Target, a mobilization protein from Sphingobacteriaceae (possibly a single domain of it): MKKEQSNRTIWFTIRLMPDEYAHIKQSCKKTMFRNLSDYGRNVLLEKTITVLHRDQAIDDTLEELILLRKELNFFGNNFNQTVRKLNSVNGMPEAKHWQSMLEVLRDQLEPSLRQIKERINNYSDLWSQKLLAEKV

Starting minibinder, 79 residues: MLKRLKKVFEEIKEKIEPYKKMFKDIYEEIAKYAKDNPEDEEWKKVLALVKKFYDALSDTQDEIEEFIKLLEEEEEEEE

The two are predicted to dock like this:
């Protein structure tokens, strides 16, 4: 970006509580601004600020997905063990045995599937909120 | 960053596929046995439970697939 002239010669100083500074710093991280001074000046001048909500949502989602991938591996190991136990029974296992084993598998699988859906919904909700804000 | 997220969701979708197939195979095997033993209504409960697993896995894959398409659209907008 080519700037013809920039002569910012006046200082504006404010004192902040530690929690106020942390909040402002966190808000700046969500934007495209390179440093706190540029962010603060644009906010004070009531300029349009581009928010990087997508990047934060991606980082949060990736951390949770790594945990989910690990949970799916645990499910896979337990599922294979359960199927081996069912196959070791002479003939077709009784319906009650199938029900008991399937209920154990449900308790292991349902939390992981629920977490996957929750992560998708959280990301989709953030994207929808961005669209709603742009209409206002 | 979007490519990494998309790849992890693709990996999760692929990990679900063998489980979905296994529940389908189990359903078909139990259904054959239940047809030969219609007087035992407990087999209907087993089949319903197996089908719920298959449907839950399939629904999750569908949701992941739709989300991957959303991520692909966001990638195109960045280019």

The site runs along the target's helices from R54 to W127 and includes a loop at M92 to E94. The binder lays two helices against it. All structures and binding effects here are model predictions, not experimental findings. Each replacement is made in the binder and judged against the running best, initially the starting design.

In which direction does E74→D shift affinity for the target?

Prediction: Neither; affinity is likely unchanged. Late in the binder's second helix, E74 hydrogen-bonds to and packs against target Y123 and W127. Aspartate, one carbon shorter, keeps both interactions with W127 but lets go of Y123, at no apparent cost.

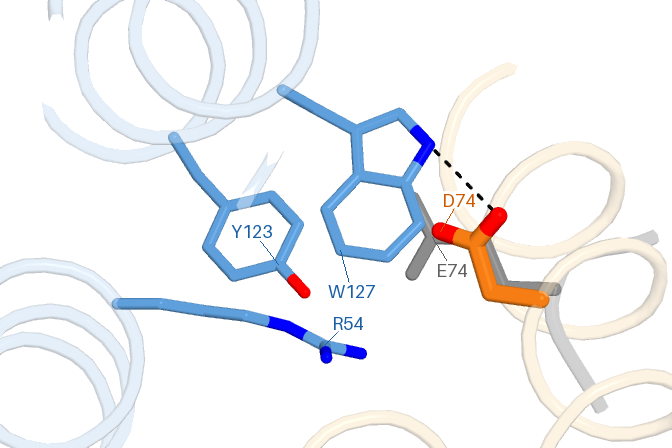
E74→D beside target R54, Y123 and W127, with the old side chain gray, the new one orange and target residues blue. Here and below, any dashes link polar atoms that lie close in one sampled model; the text follows the consensus of the predictions, so the two can differ.

Does A56→F hurt binding to the target?

Prediction: Yes, binding suffers. A56, in the second helix, only grazes target L113. The mutant has no reliable modelled pose, so its contacts are unknown, but there may be too little room for a phenyl ring.

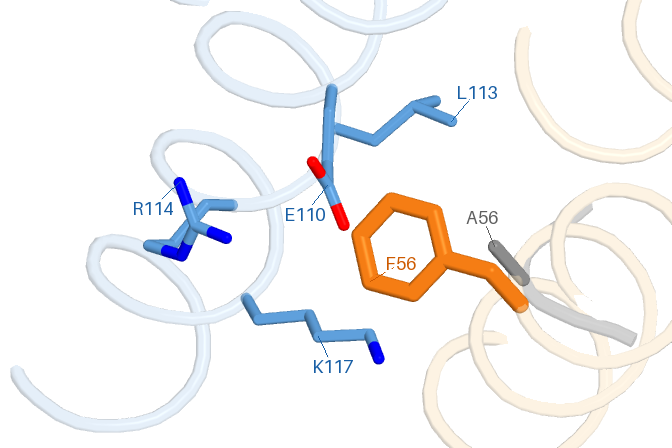
A56→F near target E110, L113, R114 and K117.

If the running best acquires E11→D, which way does binding move?

Prediction: Probably nowhere. E11, in the first helix, forms a salt bridge with target R69, and so does aspartate. Either length of acidic side chain seems to serve.

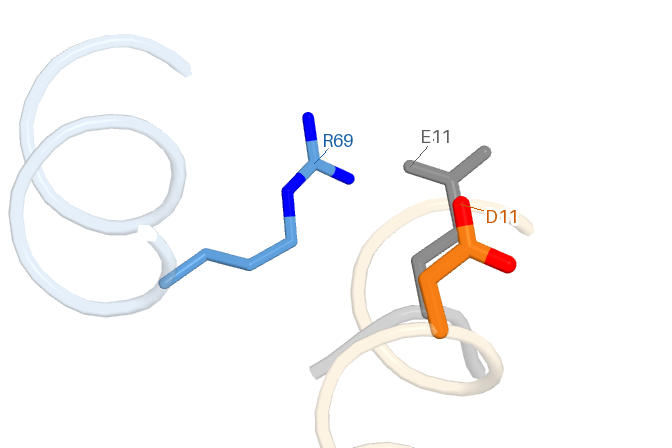
E11→D beside target R69, with the old binder laid onto the new pose.

Can W43→V be regarded as beneficial for engaging the target?

Prediction: No, it is detrimental. Early in the second helix, W43 spreads across target M92, E94, A95 and W98, where the loop meets a helix. The valine mutant cannot be placed with confidence. A small branched side chain probably cannot cover the surface that the broad indole ring does.

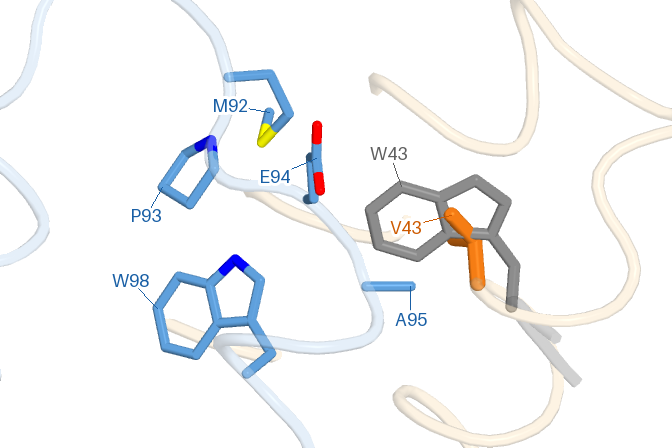
W43→V with target M92, P93, E94, A95 and W98.

With M22→F, is binding tightened or loosened?

Prediction: Seemingly neither. M22, in the first helix, rests on target F79. Phenylalanine keeps that hydrophobic contact and also reaches target V83, while binder E74 stops packing against target Y123. The added contact brings no net gain.

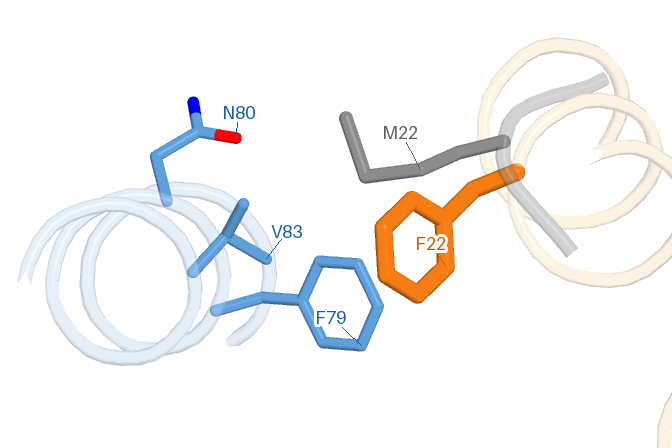
M22→F beside target F79, N80 and V83.

Which way does M1→S shift affinity?

Prediction: Upward; affinity likely rises, and this mutant becomes the running best. M1, at the binder's N-terminal tip, packs against target I58, which serine only brushes. Binder E74 also loses its hydrogen bond to target W127. These losses do not explain the gain, though serine often caps the start of a helix well and might do so here.

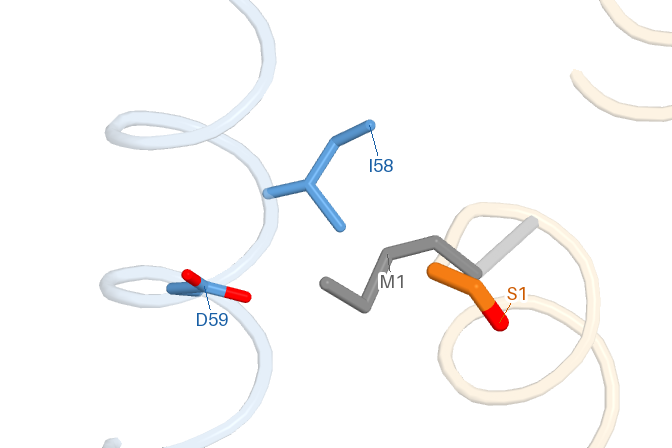
M1→S near target I58 and D59.

Does binding suffer with I12→W + I30→V?

Prediction: Yes, severely. Both positions lie in the first helix, where I12 packs against target L72 and I30 against target W98. No dependable pose emerges for the mutant. Tryptophan may crowd one contact, or valine may underfill the other, but neither replacement is tested alone.

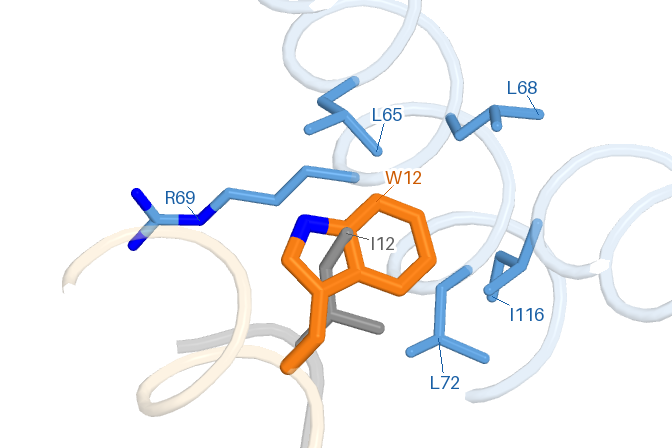
I12→W among target L65, L68, R69, L72 and I116.

Suppose the running best acquires L49→Q. Where does binding go?

Prediction: Most likely it stays flat. L49, in the second helix, lies against target L102. Glutamine preserves the contact despite its polar tip, suggesting that this position need not be strictly hydrophobic.

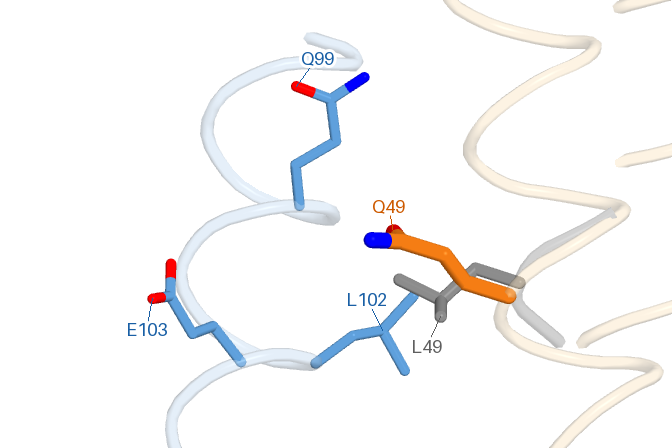
L49→Q beside target Q99, L102 and E103.

Is L49→N beneficial for engaging the target?

Prediction: No, it is inconsequential. The shorter asparagine gives up leucine's packing on target L102 and hydrogen-bonds to target Q99 instead. With both amides tolerated, position 49 behaves like an interface edge, where polar and nonpolar contacts serve about equally.

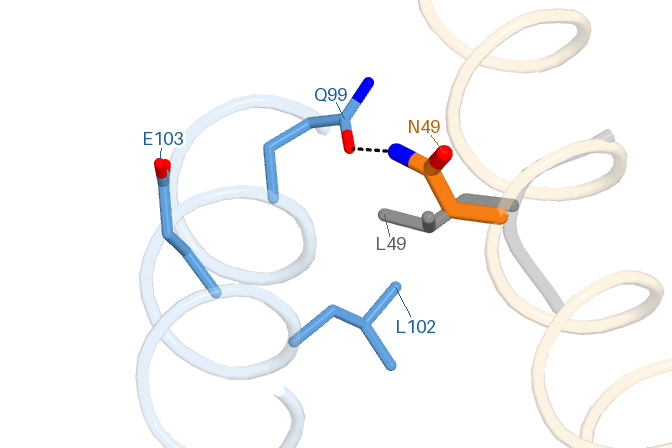
L49→N beside target Q99, L102 and E103.

Does L70→M + E74→D tighten or loosen binding?

Prediction: Neither, by the look of it. Late in the second helix, leucine and methionine alike barely reach target S124. Aspartate at 74 still packs against target W127 but loses the hydrogen bond and packing with target Y123, which again appear dispensable.

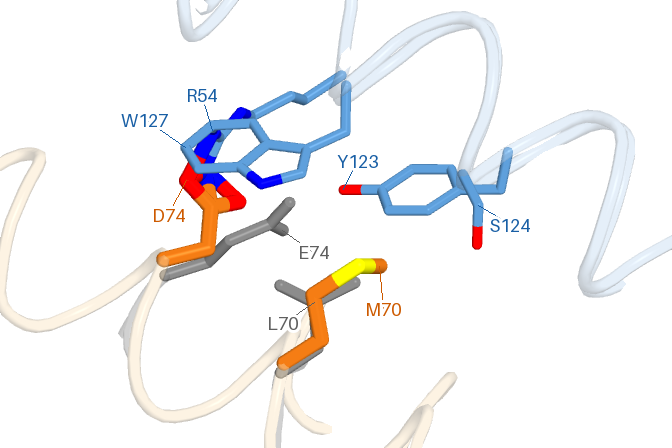
L70→M + E74→D near target R54, Y123, S124 and W127.

In which direction does R4→E shift affinity?

Prediction: Neither; affinity is likely unchanged. Early in the first helix, R4 leans on target L62, and glutamate does the same. The contact presumably uses the carbon stem of either side chain, which would explain why reversing the charge matters little.

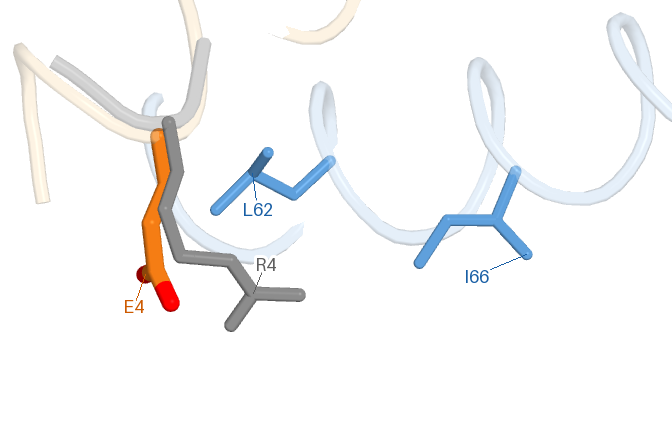
R4→E near target L62 and I66.

Does E42→N hurt binding?

Prediction: No, it is essentially neutral. E42, early in the second helix, skims target A95 and Q99, while asparagine skims target A95 and K96. Such faint contacts seem to leave little riding on the charge.

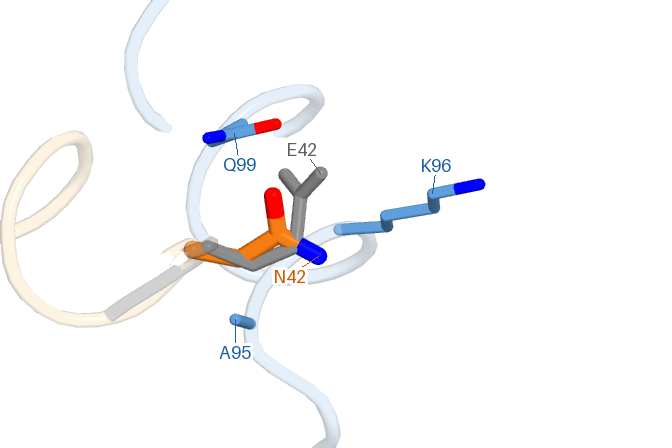
E42→N near target A95, K96 and Q99.

If the running best acquires F23→Y + F53→Q, which way does binding move?

Prediction: Upward, most likely, and both replacements are carried forward. In the first helix, F23 packs against target F75 and F79; tyrosine keeps F79. In the second, F53 contacts target L102, L105, R106 and L109; glutamine keeps only R106. Elsewhere, binder L49 gains packing on target E103, binder E63 forms a salt bridge with target K117, and binder E29 leaves target M92.

Both replacements add polarity, and glutamine may suit the charged neighborhood of target R106. Because they arrive together, however, neither can be given the credit.

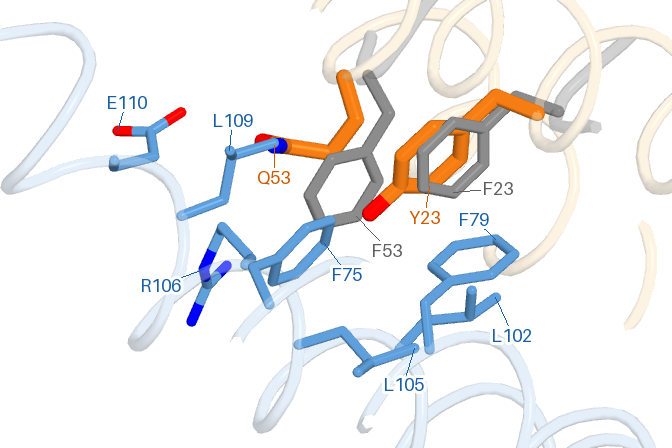
F23→Y + F53→Q with target F75, F79, L102, L105, R106, L109 and E110.

Can V46→I + L57→W be regarded as beneficial?

Prediction: No, the pair is detrimental. Both sit in the second helix. Isoleucine keeps valine's contacts with target A95, W98 and Q99, while tryptophan keeps leucine's with target L109 and L113 and adds target L72. Binder Y19 gains target L109 and binder M22 gains target V83, but binder Y23 and I26 both lose target F79, and binder L49 loses target E103. The extra bulk may disturb neighboring packing, though either replacement could be responsible.

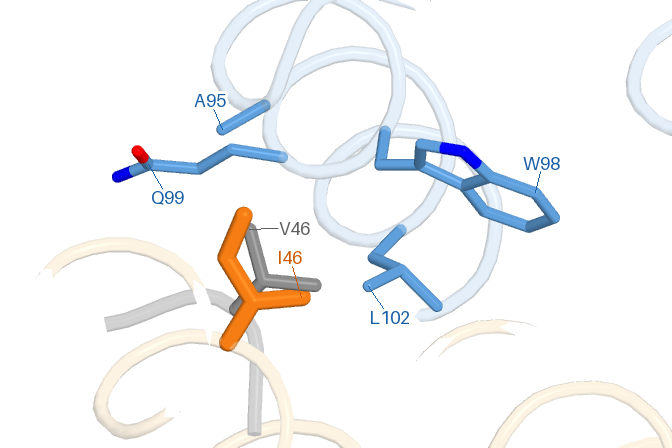
V46→I beside target A95, W98, Q99 and L102.

With E74→D in the current running best, is binding tightened or loosened?

Prediction: Seemingly neither. Here E74 hydrogen-bonds to target Y123 and packs against both it and target W127. Aspartate packs on W127 alone and moves its hydrogen bond there. As before, either acid appears adequate.

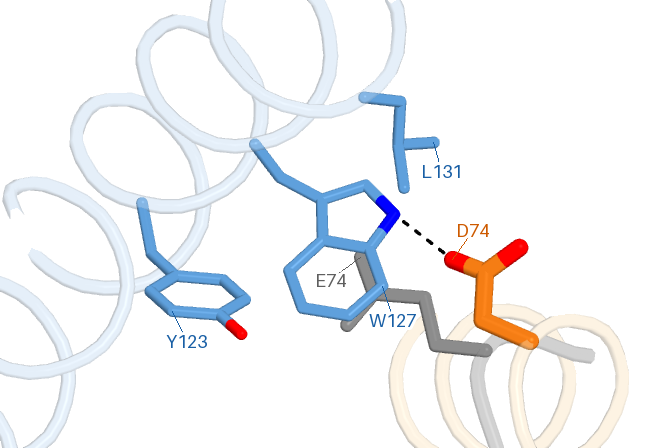
E74→D near target Y123, W127 and L131.

Which way does D36→A shift affinity?

Prediction: Upward; affinity likely rises, making this mutant the running best. Position 36, at the end of the first helix, has no lasting target contact with either side chain. Elsewhere, binder Y23 gains target L109, binder I26 gains target V83, and binder Y33 moves from target M92 to P93. Binder W43 loses target M92, and binder V46 loses target W98. The benefit is presumably indirect: alanine favors a helix more than aspartate does and may steady the binder's fold.

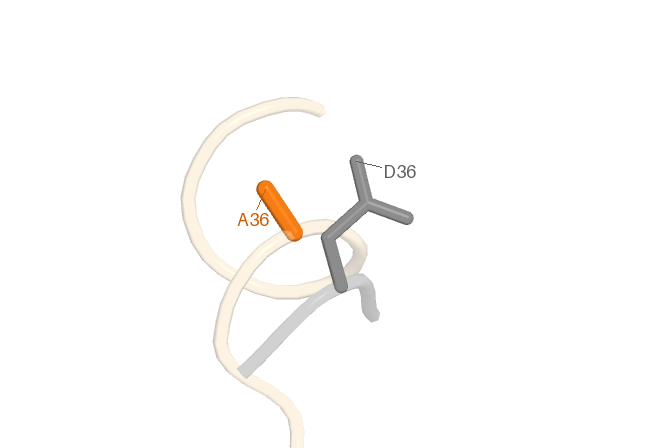
D36→A, with no target residue close enough to be drawn.

Does M22→E hurt binding?

Prediction: Yes, binding weakens. Glutamate still touches target F79, as methionine does, but binder Y23 loses target F75 and L109, and binder I26 loses target V83. Binder Y33 and W43 regain target M92, and binder V46 regains target W98. Since phenylalanine is tolerated at 22, the likely problem is a charge placed against a hydrophobic patch.

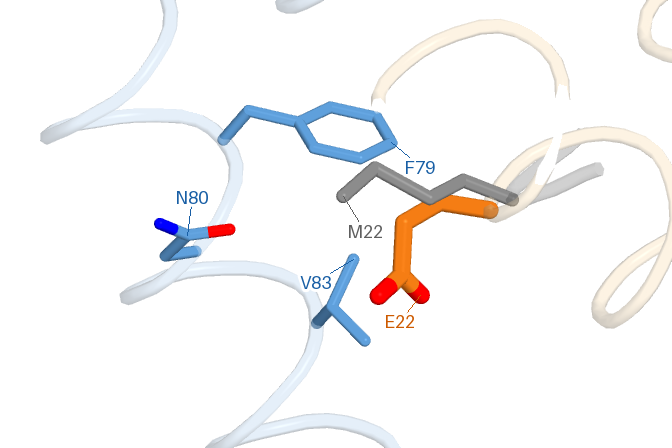
M22→E beside target F79, N80 and V83.

The overall best carries M1→S + F23→Y + D36→A + F53→Q. It is predicted to bind far better than the starting design, and its interface is modelled with confidence.

Final sequence: SLKRLKKVFEEIKEKIEPYKKMYKDIYEEIAKYAKANPEDEEWKKVLALVKKQYDALSDTQDEIEEFIKLLEEEEEEEE

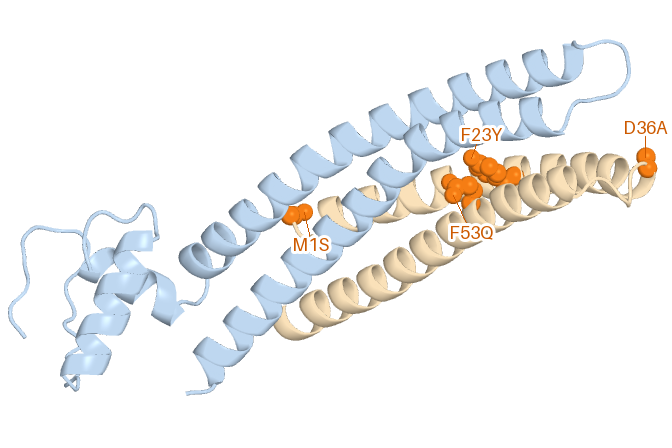
The whole final complex, with the target pale blue, the binder pale orange and side chains that differ from the start as orange spheres.

For this target, the predictions favor a long hydrophobic face with polar edges. In the binder's first helix, L5, V8, F9 and I12 cover the region around target L62 and L65. Binder Y19, M22, Y23 and I26 surround target F75 and F79, with an uncharged, hydrophobic side chain preferred at 22. Binder I30, Y33 and W43 meet target W98, and 43 appears to need a large ring. Binder L57, T60, I64, F67 and L71 continue the packing from target L109 to Y123. Many of these positions are never varied, so their roles rest on modelled contacts alone.

Among polar contacts, either acid at binder 11 pairs with target R69, and either acid at 74 sits against target W127. Binder Q53, favored together with Y23, hydrogen-bonds to target E110 in the final model. Serine at 1 and alanine at 36 are favored despite little or no target contact, while binder positions 4, 42, 49 and 70 tolerate the replacements tried.

The predictions argue against a bulky ring at binder 56, a small side chain at 43, a negative charge at 22, and the pairs I12→W + I30→V and V46→I + L57→W. None of the larger hydrophobic side chains tried yields a predicted gain, even where it touches more of the target.